Swapping side chains on a minibinder for a DC1 domain-containing protein

The target is a DC1 domain-containing protein from Mesangiospermae.

Target sequence: MMYSTSKSFRKETSITNTKCSEISHFSHPKHKLRFEYSEFPFKCDGCKEVGIGLRYKCSSICDYDLHMHCAIPSPSLYHPFYPKCSFQFLSKPPGNIPRYCNACEKGVTGFVYHCMTCGFDLHPCCAKLPMVLDDGEIKLYLYRKVSSPCHRCGQKGRSWSYRSSCKKCNLHVACVREIQRL

Starting minibinder: MTAAEFRRRLKELAKKYGGPERDVVVLGFLLLVGRYEGMREHIEKIPNERRRRAARELLDEFIASQ

Computed backbone of the complex, before any changes:
Amino acid sequence: MMYSTSKSFRKETSITNTKCSEISHFSHPKHKLRFEYSEFPFKCDGCKEVGIGLRYKCSSICDYDLHMHCAIPSPSLYHPFYPKCSFQFLSKPPGNIPRYCNACEKGVTGFVYHCMTCGFDLHPCCAKLPMVLDDGEIKLYLYRKVSSPCHRCGQKGRSWSYRSSCKKCNLHVACVREIQRL
Amino acid sequence: MTAAEFRRRLKELAKKYGGPERDVVVLGFLLLVGRYEGMREHIEKIPNERRRRAARELLDEFIASQ
């Protein structure tokens, strides 16, 4: 789901009549996944990161959930922070070494966007972060790095951050994800 | 009520009851991304009962005005 200056997160309603209500997915071949909205946080079994809202959930008794962008991923993507990279969707990180998301600095253990040329890794949820969040009153801009401490955790870091236009507030993308779990 | 007015009154509640600025930042972000149920959940975890009640009423007023 993409932000624009004309849209908000809250314009979503029932979408079963506009989306495929059930899909088959390679990561869960035993059962179909049903499209639904979750009011509560869930753990995505693809990328292993928390999600909320729209998801594909196992139609049977399995506890299996996928983000929308993990269930129906773009096979490749370009990110403006890494203009020389072509990121490819992979169901698991390449190699047998620990890898960390360039956006949030957390581990990558499942679905990932990986650049073979540069070696960069992004969680699908991080790769799809909007460059601007705007509700008509304030704007937050996504930056690759902000040197000031995060307003939520109080620490400096190297993760991507959302920063207000007045530059008085910034939040690490990992902290943003933690806020959304609440 | 506007989002700017909501954020201003939210800051005033934190100041009035001595609550942490972190709650104002968290609620402000949840408002920006339109997660009203997340805001409600965060508000219900505020330890100070008077601040919690005032914040709940403020959120209800804001939502009703949309």
């Amino acid at each position: 789901m993409m932000y624009s200056t004309s849209k908000s997160f809250r314009k979503e309603t029932s979408i079963t009549n506009t989306k495929c209500s059930e899909i088959s997915h390679f990561s869960h071949p035993k059962h179909k996944l049903r499209f639904e909205y979750s009011e509560f946080p869930f753990k995505c079994d693809g990328c292993k990161e928390v999600g909320i809202g729209l998801r594909y959930k196992c139609s049977s008794i399995c506890d299996y959930d996928l983000h929308m962008h993990c269930a129906i991923p773009s096979p490749s993507l370009y990110h403006p922070f890494y203009p020389k990279c072509s990121f490819q969707f992979l169901s698991k990180p390449p190699g047998n070494i620990p890898r960390y998301c360039n956006a949030c600095e957390k581990g990558v253990t499942g679905f990932v966007y990986h650049c073979m040329t540069c070696g960069f890794d992004l969680h699908p949820c991080c790769a799809k972060l909007p460059m601007v969040l705007d509700d008509g009153e304030i704007k937050l801009y996504l930056y690759r790095k902000v040197s000031s401490p995060c307003h939520r955790c109080g620490q400096k870091g190297r993760s991507w951050s959302y920063r207000s236009s007045c530059k008085k507030c910034n939040l690490h993308v990992a902290c943003v994800r933690e806020i959304q779990r609440l | 009520m506007t989002a700017a007015e909501f954020r201003r009154r939210l800051k005033e509640l934190a100041k009035k009851y001595g609550g942490p600025e972190r709650d104002v930042v968290v609620l402000g972000f949840l408002l920006l991304v339109g997660r009203y149920e997340g805001m409600r959940e965060h508000i219900e975890k505020i330890p100070n009962e008077r601040r919690r009640r005032a914040a709940r009423e403020l959120l209800d007023e804001f939502i009703a005005s949309q």

Every structure and binding outcome here is predicted, and none has been measured.

Does the binder swap E41I improve complementarity with the target? Yes, predicted binding improves. The starting design has no reliable placement on the target, but with isoleucine in the binder's third helix, Ile41 rests against the target's Leu182. A hydrophobic side chain is probably a better neighbour for that leucine than a charged glutamate. This variant becomes the parent, the best design so far and the basis for the next step.

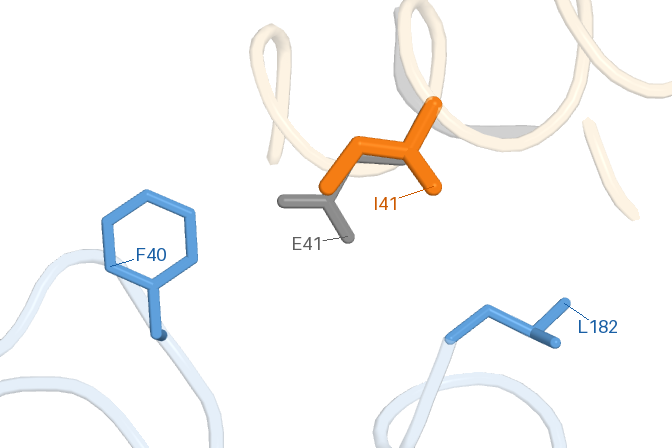
E41I beside the target's Phe40 and Leu182, with the old side chain in gray, the new one in orange and target residues in blue. Only one of the repeated predictions is pictured each time, with dashes for its possible hydrogen bonds; the discussion ignores those that don't recur across predictions.

Would A3E leave the binder holding the target any differently from the parent? Yes, more weakly, according to the prediction. Ala3, in the binder's first helix, lies against the target's Glu137, and with glutamate there the binder has no dependable placement. Repulsion from the target's acidic Glu137 and nearby Asp135 is a likely cause. The swap is dropped.

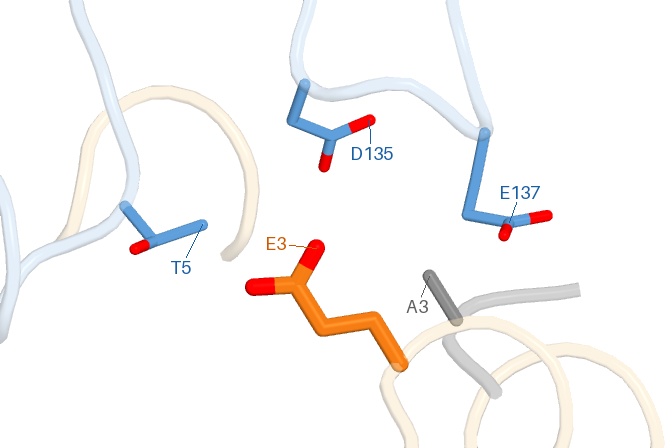
A3E with the target's Thr5, Asp135 and Glu137.

Good or bad for binding: L31N? Bad, as modelled. Leu31, in the binder's second helix, only grazes the target's Asp135, so its contacts do little to explain why the complex becomes uncertain. Asparagine suits helices less well than leucine does and may unsettle the binder itself. The parent keeps Leu31.

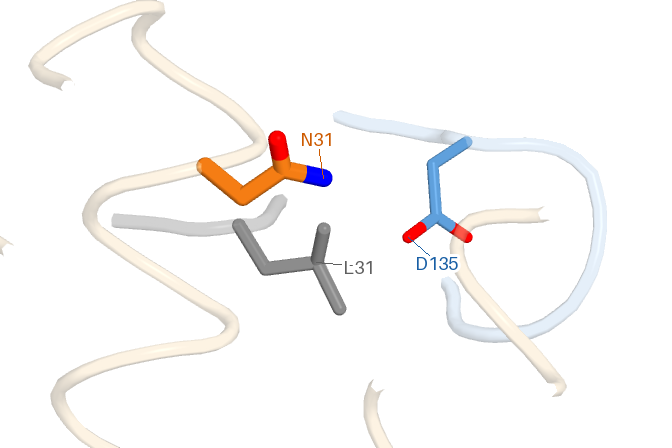
L31N with the target's Asp135.

What is the expected affinity change for F29V+R35L? A decrease. In the parent, Phe29 reaches from the second helix into a hydrophobic patch formed by the target's Leu133, Leu140, Leu171, Val176 and Ile179, while the binder's loop residue Arg35 leans on the target's Ile52. The variant has no convincing bound arrangement. Valine may be too short to fill the patch, but either swap could be responsible, and neither is kept.

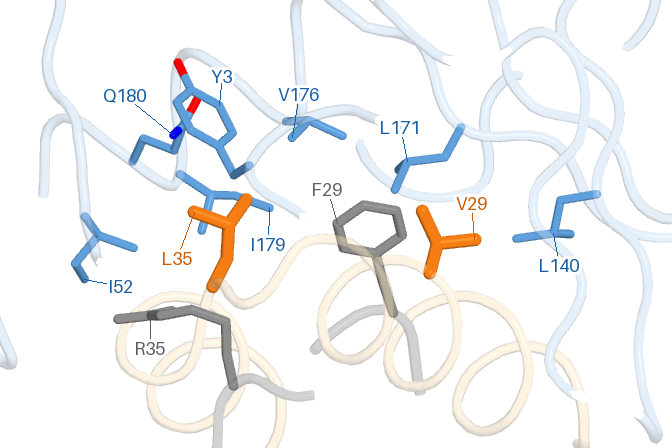
F29V+R35L with target residues including Ile52, Leu140, Leu171, Val176 and Ile179.

Does the F29W variant retain less affinity than the parent? Yes, it is predicted to retain less. Tryptophan is aromatic and largely hydrophobic, like the binder's Phe29, yet the fit against the target's hydrophobic patch can no longer be modelled with confidence. That suggests shape matters here as well as chemistry, with the double ring perhaps too bulky. Phe29 stays.

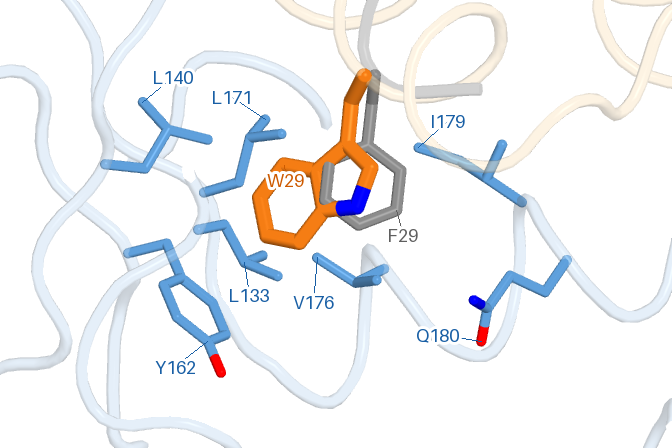
F29W among target residues including Leu133, Leu140, Tyr162, Leu171, Val176 and Ile179.

Does E37R weaken binding? No, it strengthens it in the prediction. Glu37, in the binder's third helix, has no consistent partner, whereas Arg37 lies against the target's Phe40. Elsewhere, the binder's Arg22 gains a contact with the target's Arg152. Arginine's long chain and flat, positive tip often sit well on aromatic rings, which may account for the gain. E37R joins E41I in the parent.

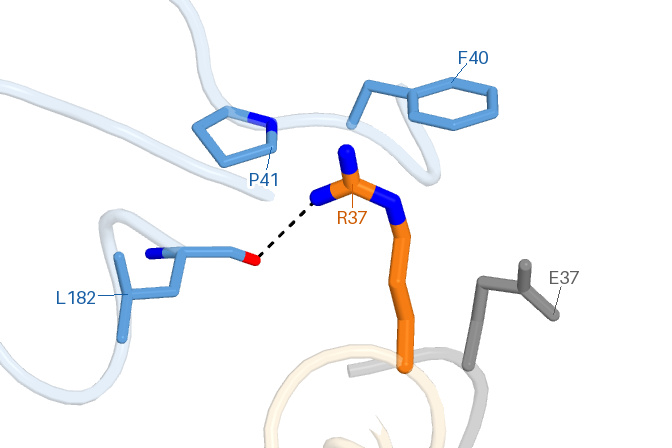
E37R with the target's Phe40, Pro41 and Leu182.

Does L30A+Y36A improve the fit at the interface? No, predicted binding worsens sharply. The binder's Leu30, in the second helix, touches the target's Ile179, while its Tyr36, in the third, makes no lasting contact with the target. Trimming both leaves the binder without a clear docking position. Lost packing at position 30 could be the cause, as could a role for Tyr36 in the binder's own fold. Both swaps are discarded.

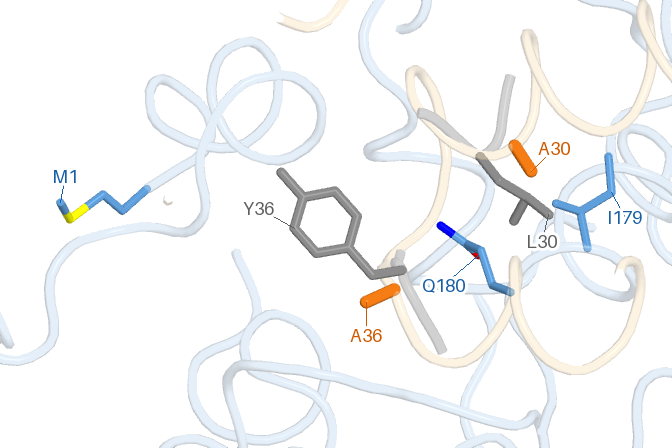
L30A+Y36A with the target's Met1, Ile179 and Gln180.

Would the A4K variant bind any differently from the parent? No, its computed binding is essentially the same. Ala4, in the binder's first helix, touches the target's Glu137 and makes a backbone hydrogen bond to it. Lys4 keeps the contact, lacks the hydrogen bond and forms no salt bridge. Simply putting a positive charge beside an acid seems not to be enough, and the parent keeps Ala4.

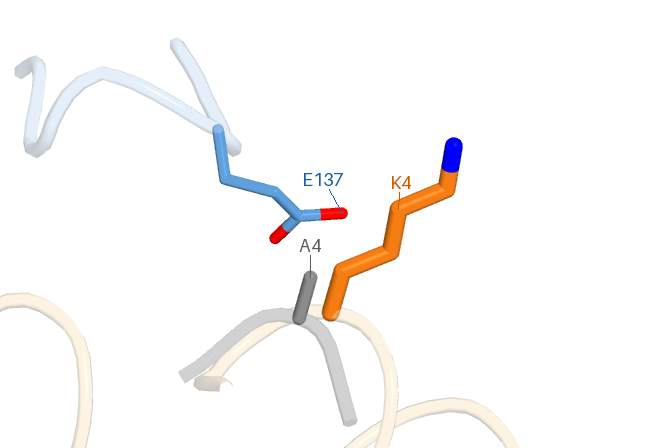
A4K with the target's Glu137.

Is F29D good or bad for binding? Very bad, the prediction says. In the current parent, Phe29 nestles among the target's Leu133, Leu140, Leu171 and Val176, and with aspartate no trustworthy complex emerges. A short, charged side chain would give up the ring's packing and have to shed water among residues that cannot compensate its charge. The swap is rejected.

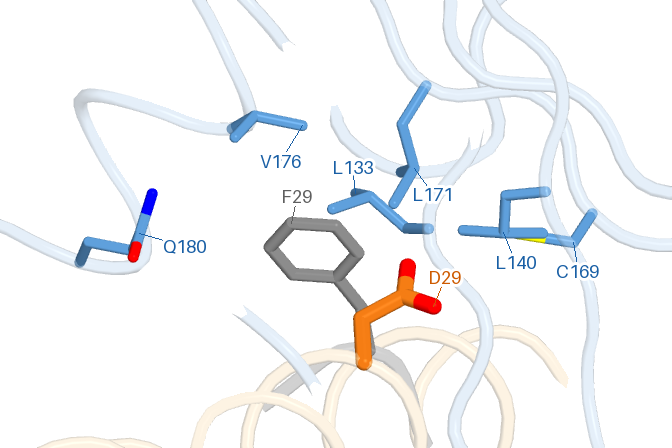
F29D, overlaid on the parent's pose, with target residues including Leu133, Leu140, Leu171 and Val176.

What affinity change is expected from L32F? A large decrease. Leu32, in the binder's second helix, fits against the target's Leu133, Asp134, Asp135 and Leu140, and with phenylalanine the binder's position becomes uncertain. Both side chains are hydrophobic, so the likely problem is that a larger, rigid ring does not suit the space. The parent is unchanged.

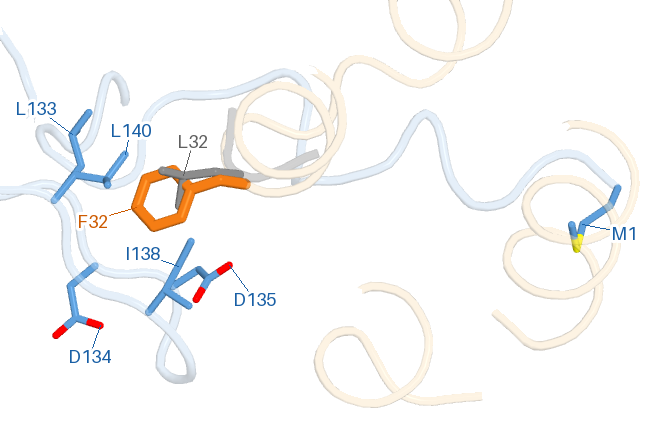
L32F with target residues including Leu133, Asp134, Asp135, Ile138 and Leu140.

Does the L30F variant hold less affinity than the parent? Yes, far less, as modelled. The contact between the binder's Leu30 and the target's Ile179 gives way to a poorly defined complex. Extra hydrophobic surface only helps if it fits, and the ring may crowd the target helix that carries Ile179. Leu30 remains in the parent.

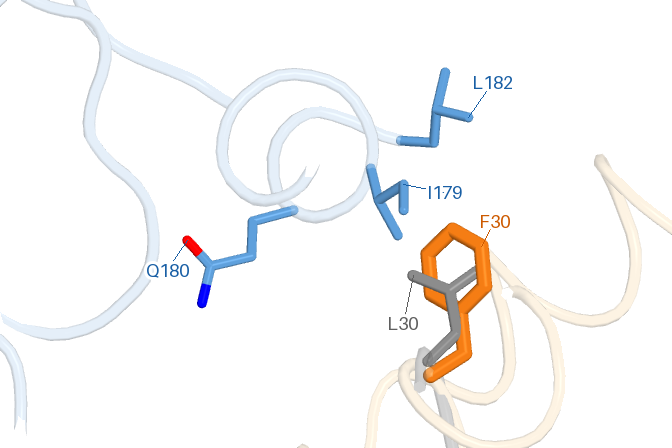
L30F with the target's Ile179, Gln180 and Leu182.

Does R7H+G38V weaken binding? No, predicted binding looks unaffected. In the binder's first helix, His7 keeps Arg7's contact with the target's Ile138 but loses its salt bridge to Asp135. In the third helix, Val38 presses on the target's Leu182, which Gly38 hardly reaches. The binder's Arg37 and His42 also gain hydrogen bonds to the target's backbone, at Glu39 and Ile179 respectively. Gains and losses may cancel, and neither swap is carried forward.

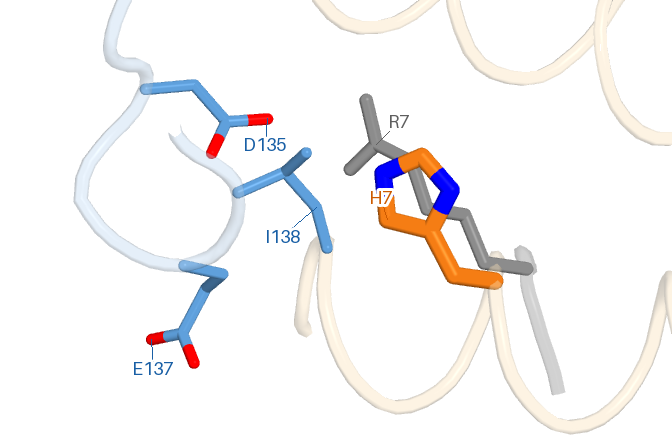
R7H with the target's Asp135, Glu137 and Ile138.

Does A3K make the binder more complementary to the target? Yes, modelled binding improves. In this parent Ala3 only brushes the target's Glu137, while Lys3 lies along the target's Asp135. The binder's Leu32 loses its contact with the target's Asp134. Although the lysine forms no salt bridge, general attraction to this acidic loop would explain both this gain and the loss with glutamate at the same position. The parent now carries A3K+E37R+E41I.

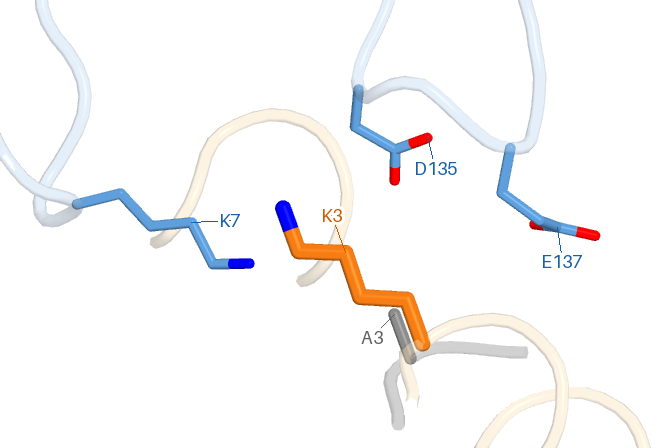
A3K with the target's Lys7, Asp135 and Glu137.

Would R35V change how the binder holds the target? Yes, it is predicted to bind much more weakly. Arg35 extends from the loop between the binder's second and third helices to the target's Ile52, and the valine variant cannot be placed reliably. Valine might seem a natural partner for isoleucine, but it may lack the reach or strain the loop. Arg35 is retained.

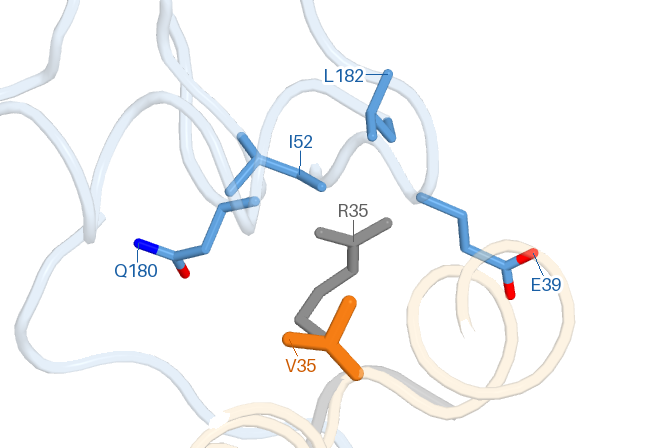
R35V, overlaid on the parent's pose, with the target's Glu39, Ile52, Gln180 and Leu182.

Good or bad for binding: R7W? Bad, by a wide predicted margin. In this parent, Arg7 forms salt bridges with the target's Asp135 and Glu137 and rests on its Ile138. With tryptophan, no clear binding mode remains. Lost charge may not be the whole story, since histidine is tolerated here alongside G38V, so the bulk of tryptophan probably contributes. The parent keeps Arg7.

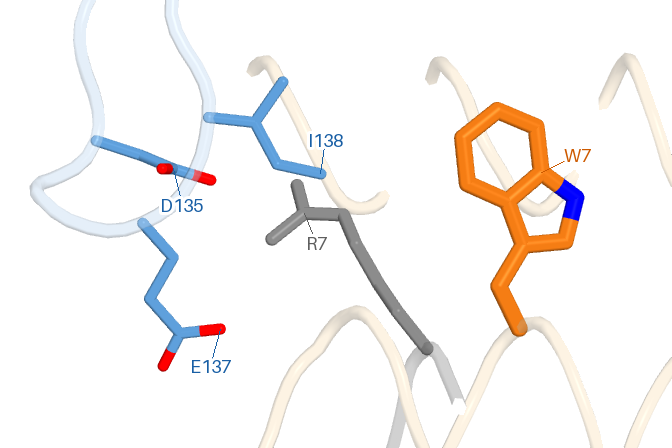
R7W with the target's Asp135, Glu137 and Ile138.

What is the expected affinity change for L32E? A steep decrease. The binder's Leu32 now sits among the target's Leu133, Asp135, Ile138 and Leu140, and glutamate leaves the docking in doubt. It would bring a negative charge up to hydrophobic side chains and an aspartate, probably a poor match for both. The swap is set aside.

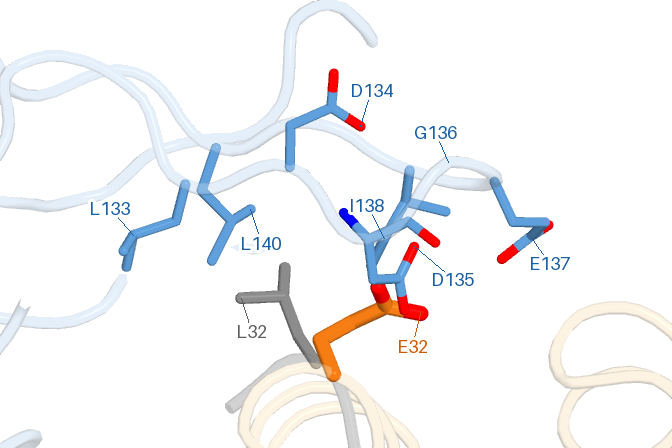
L32E, overlaid on the parent's pose, with target residues including Leu133, Asp135, Ile138 and Leu140.

Does the K3D variant retain less affinity than the parent? Yes, much less in the prediction. The binder's Lys3 lies against the target's Asp135, and with aspartate in its place the complex is no longer well defined. Like A3E, this step points to repulsion between an acid at binder position 3 and the target's acidic loop. Lys3 stays.

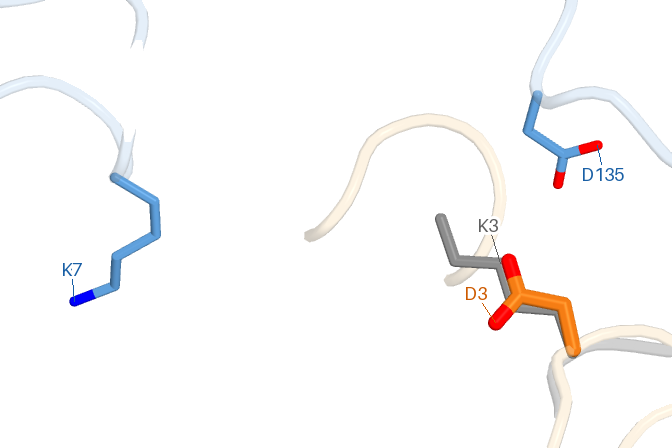
K3D with the target's Lys7 and Asp135.

Does A4R+H42Y weaken binding? No, computed binding strengthens. Where the binder's Ala4 simply touches the target's Glu137, Arg4 forms a salt bridge with it. In the binder's third helix, His42 has no regular partner, but Tyr42 settles against the target's Leu182, whose backbone also gains a hydrogen bond from the binder's Arg35. Arginine may pair with the acid in a way lysine at position 4 does not, though the gain could equally come from the tyrosine. Both swaps are kept.

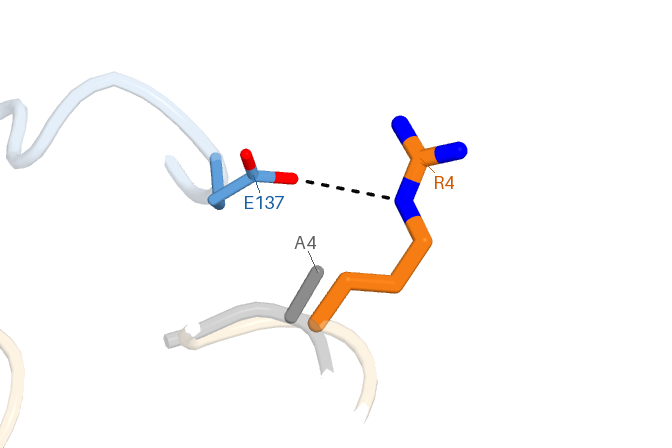
A4R with the target's Glu137.

The best design overall carries A3K+A4R+E37R+E41I+H42Y. Its predicted binding is far better than that of the start, and its interface is modelled with confidence.

Final sequence: MTKREFRRRLKELAKKYGGPERDVVVLGFLLLVGRYRGMRIYIEKIPNERRRRAARELLDEFIASQ

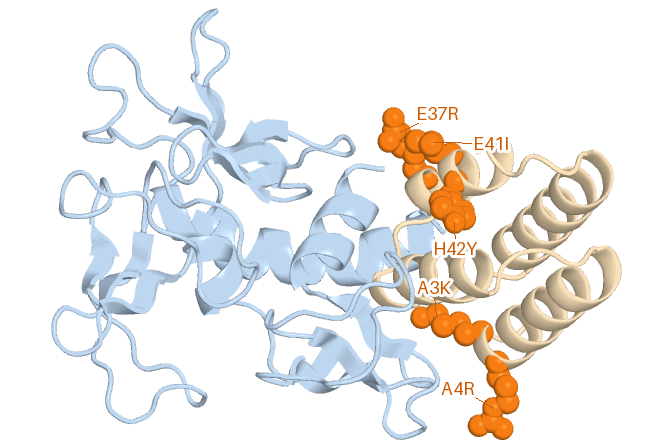
The whole final complex, with the target in pale blue, the binder in pale orange and the side chains that differ from the start as orange spheres.

So what does this target want from a binder? The predictions favor a closely fitted hydrophobic centre on the binder's second helix. Phe29 fills the target patch of Leu133, Leu140, Leu171, Val176 and Ile179, flanked by the binder's Leu30 and Leu32. The binder's Val25 and Val26 add packing, though no step tests them. Phenylalanine at 29 and leucine at 30 and 32 beat every alternative tried. Larger aromatics at any of these positions, or acids at 29 or 32, lower predicted binding.

Facing the target's Asp135 and Glu137, the predictions favor long, positive side chains on the binder's first helix: Lys3, Arg7 and possibly Arg4, which is only tested together with Tyr42. At the other edge, they favor binder Arg35 reaching the target's Ile52 and the backbone of Gln180 and Leu182, binder Arg37 on the target's Phe40, and binder Ile41, perhaps helped by Tyr42, against the target's Leu182. The binder swaps they argue against around this rim are an acid at 3, tryptophan at 7, asparagine at 31, valine at 35 and a return to glutamate at 37 or 41.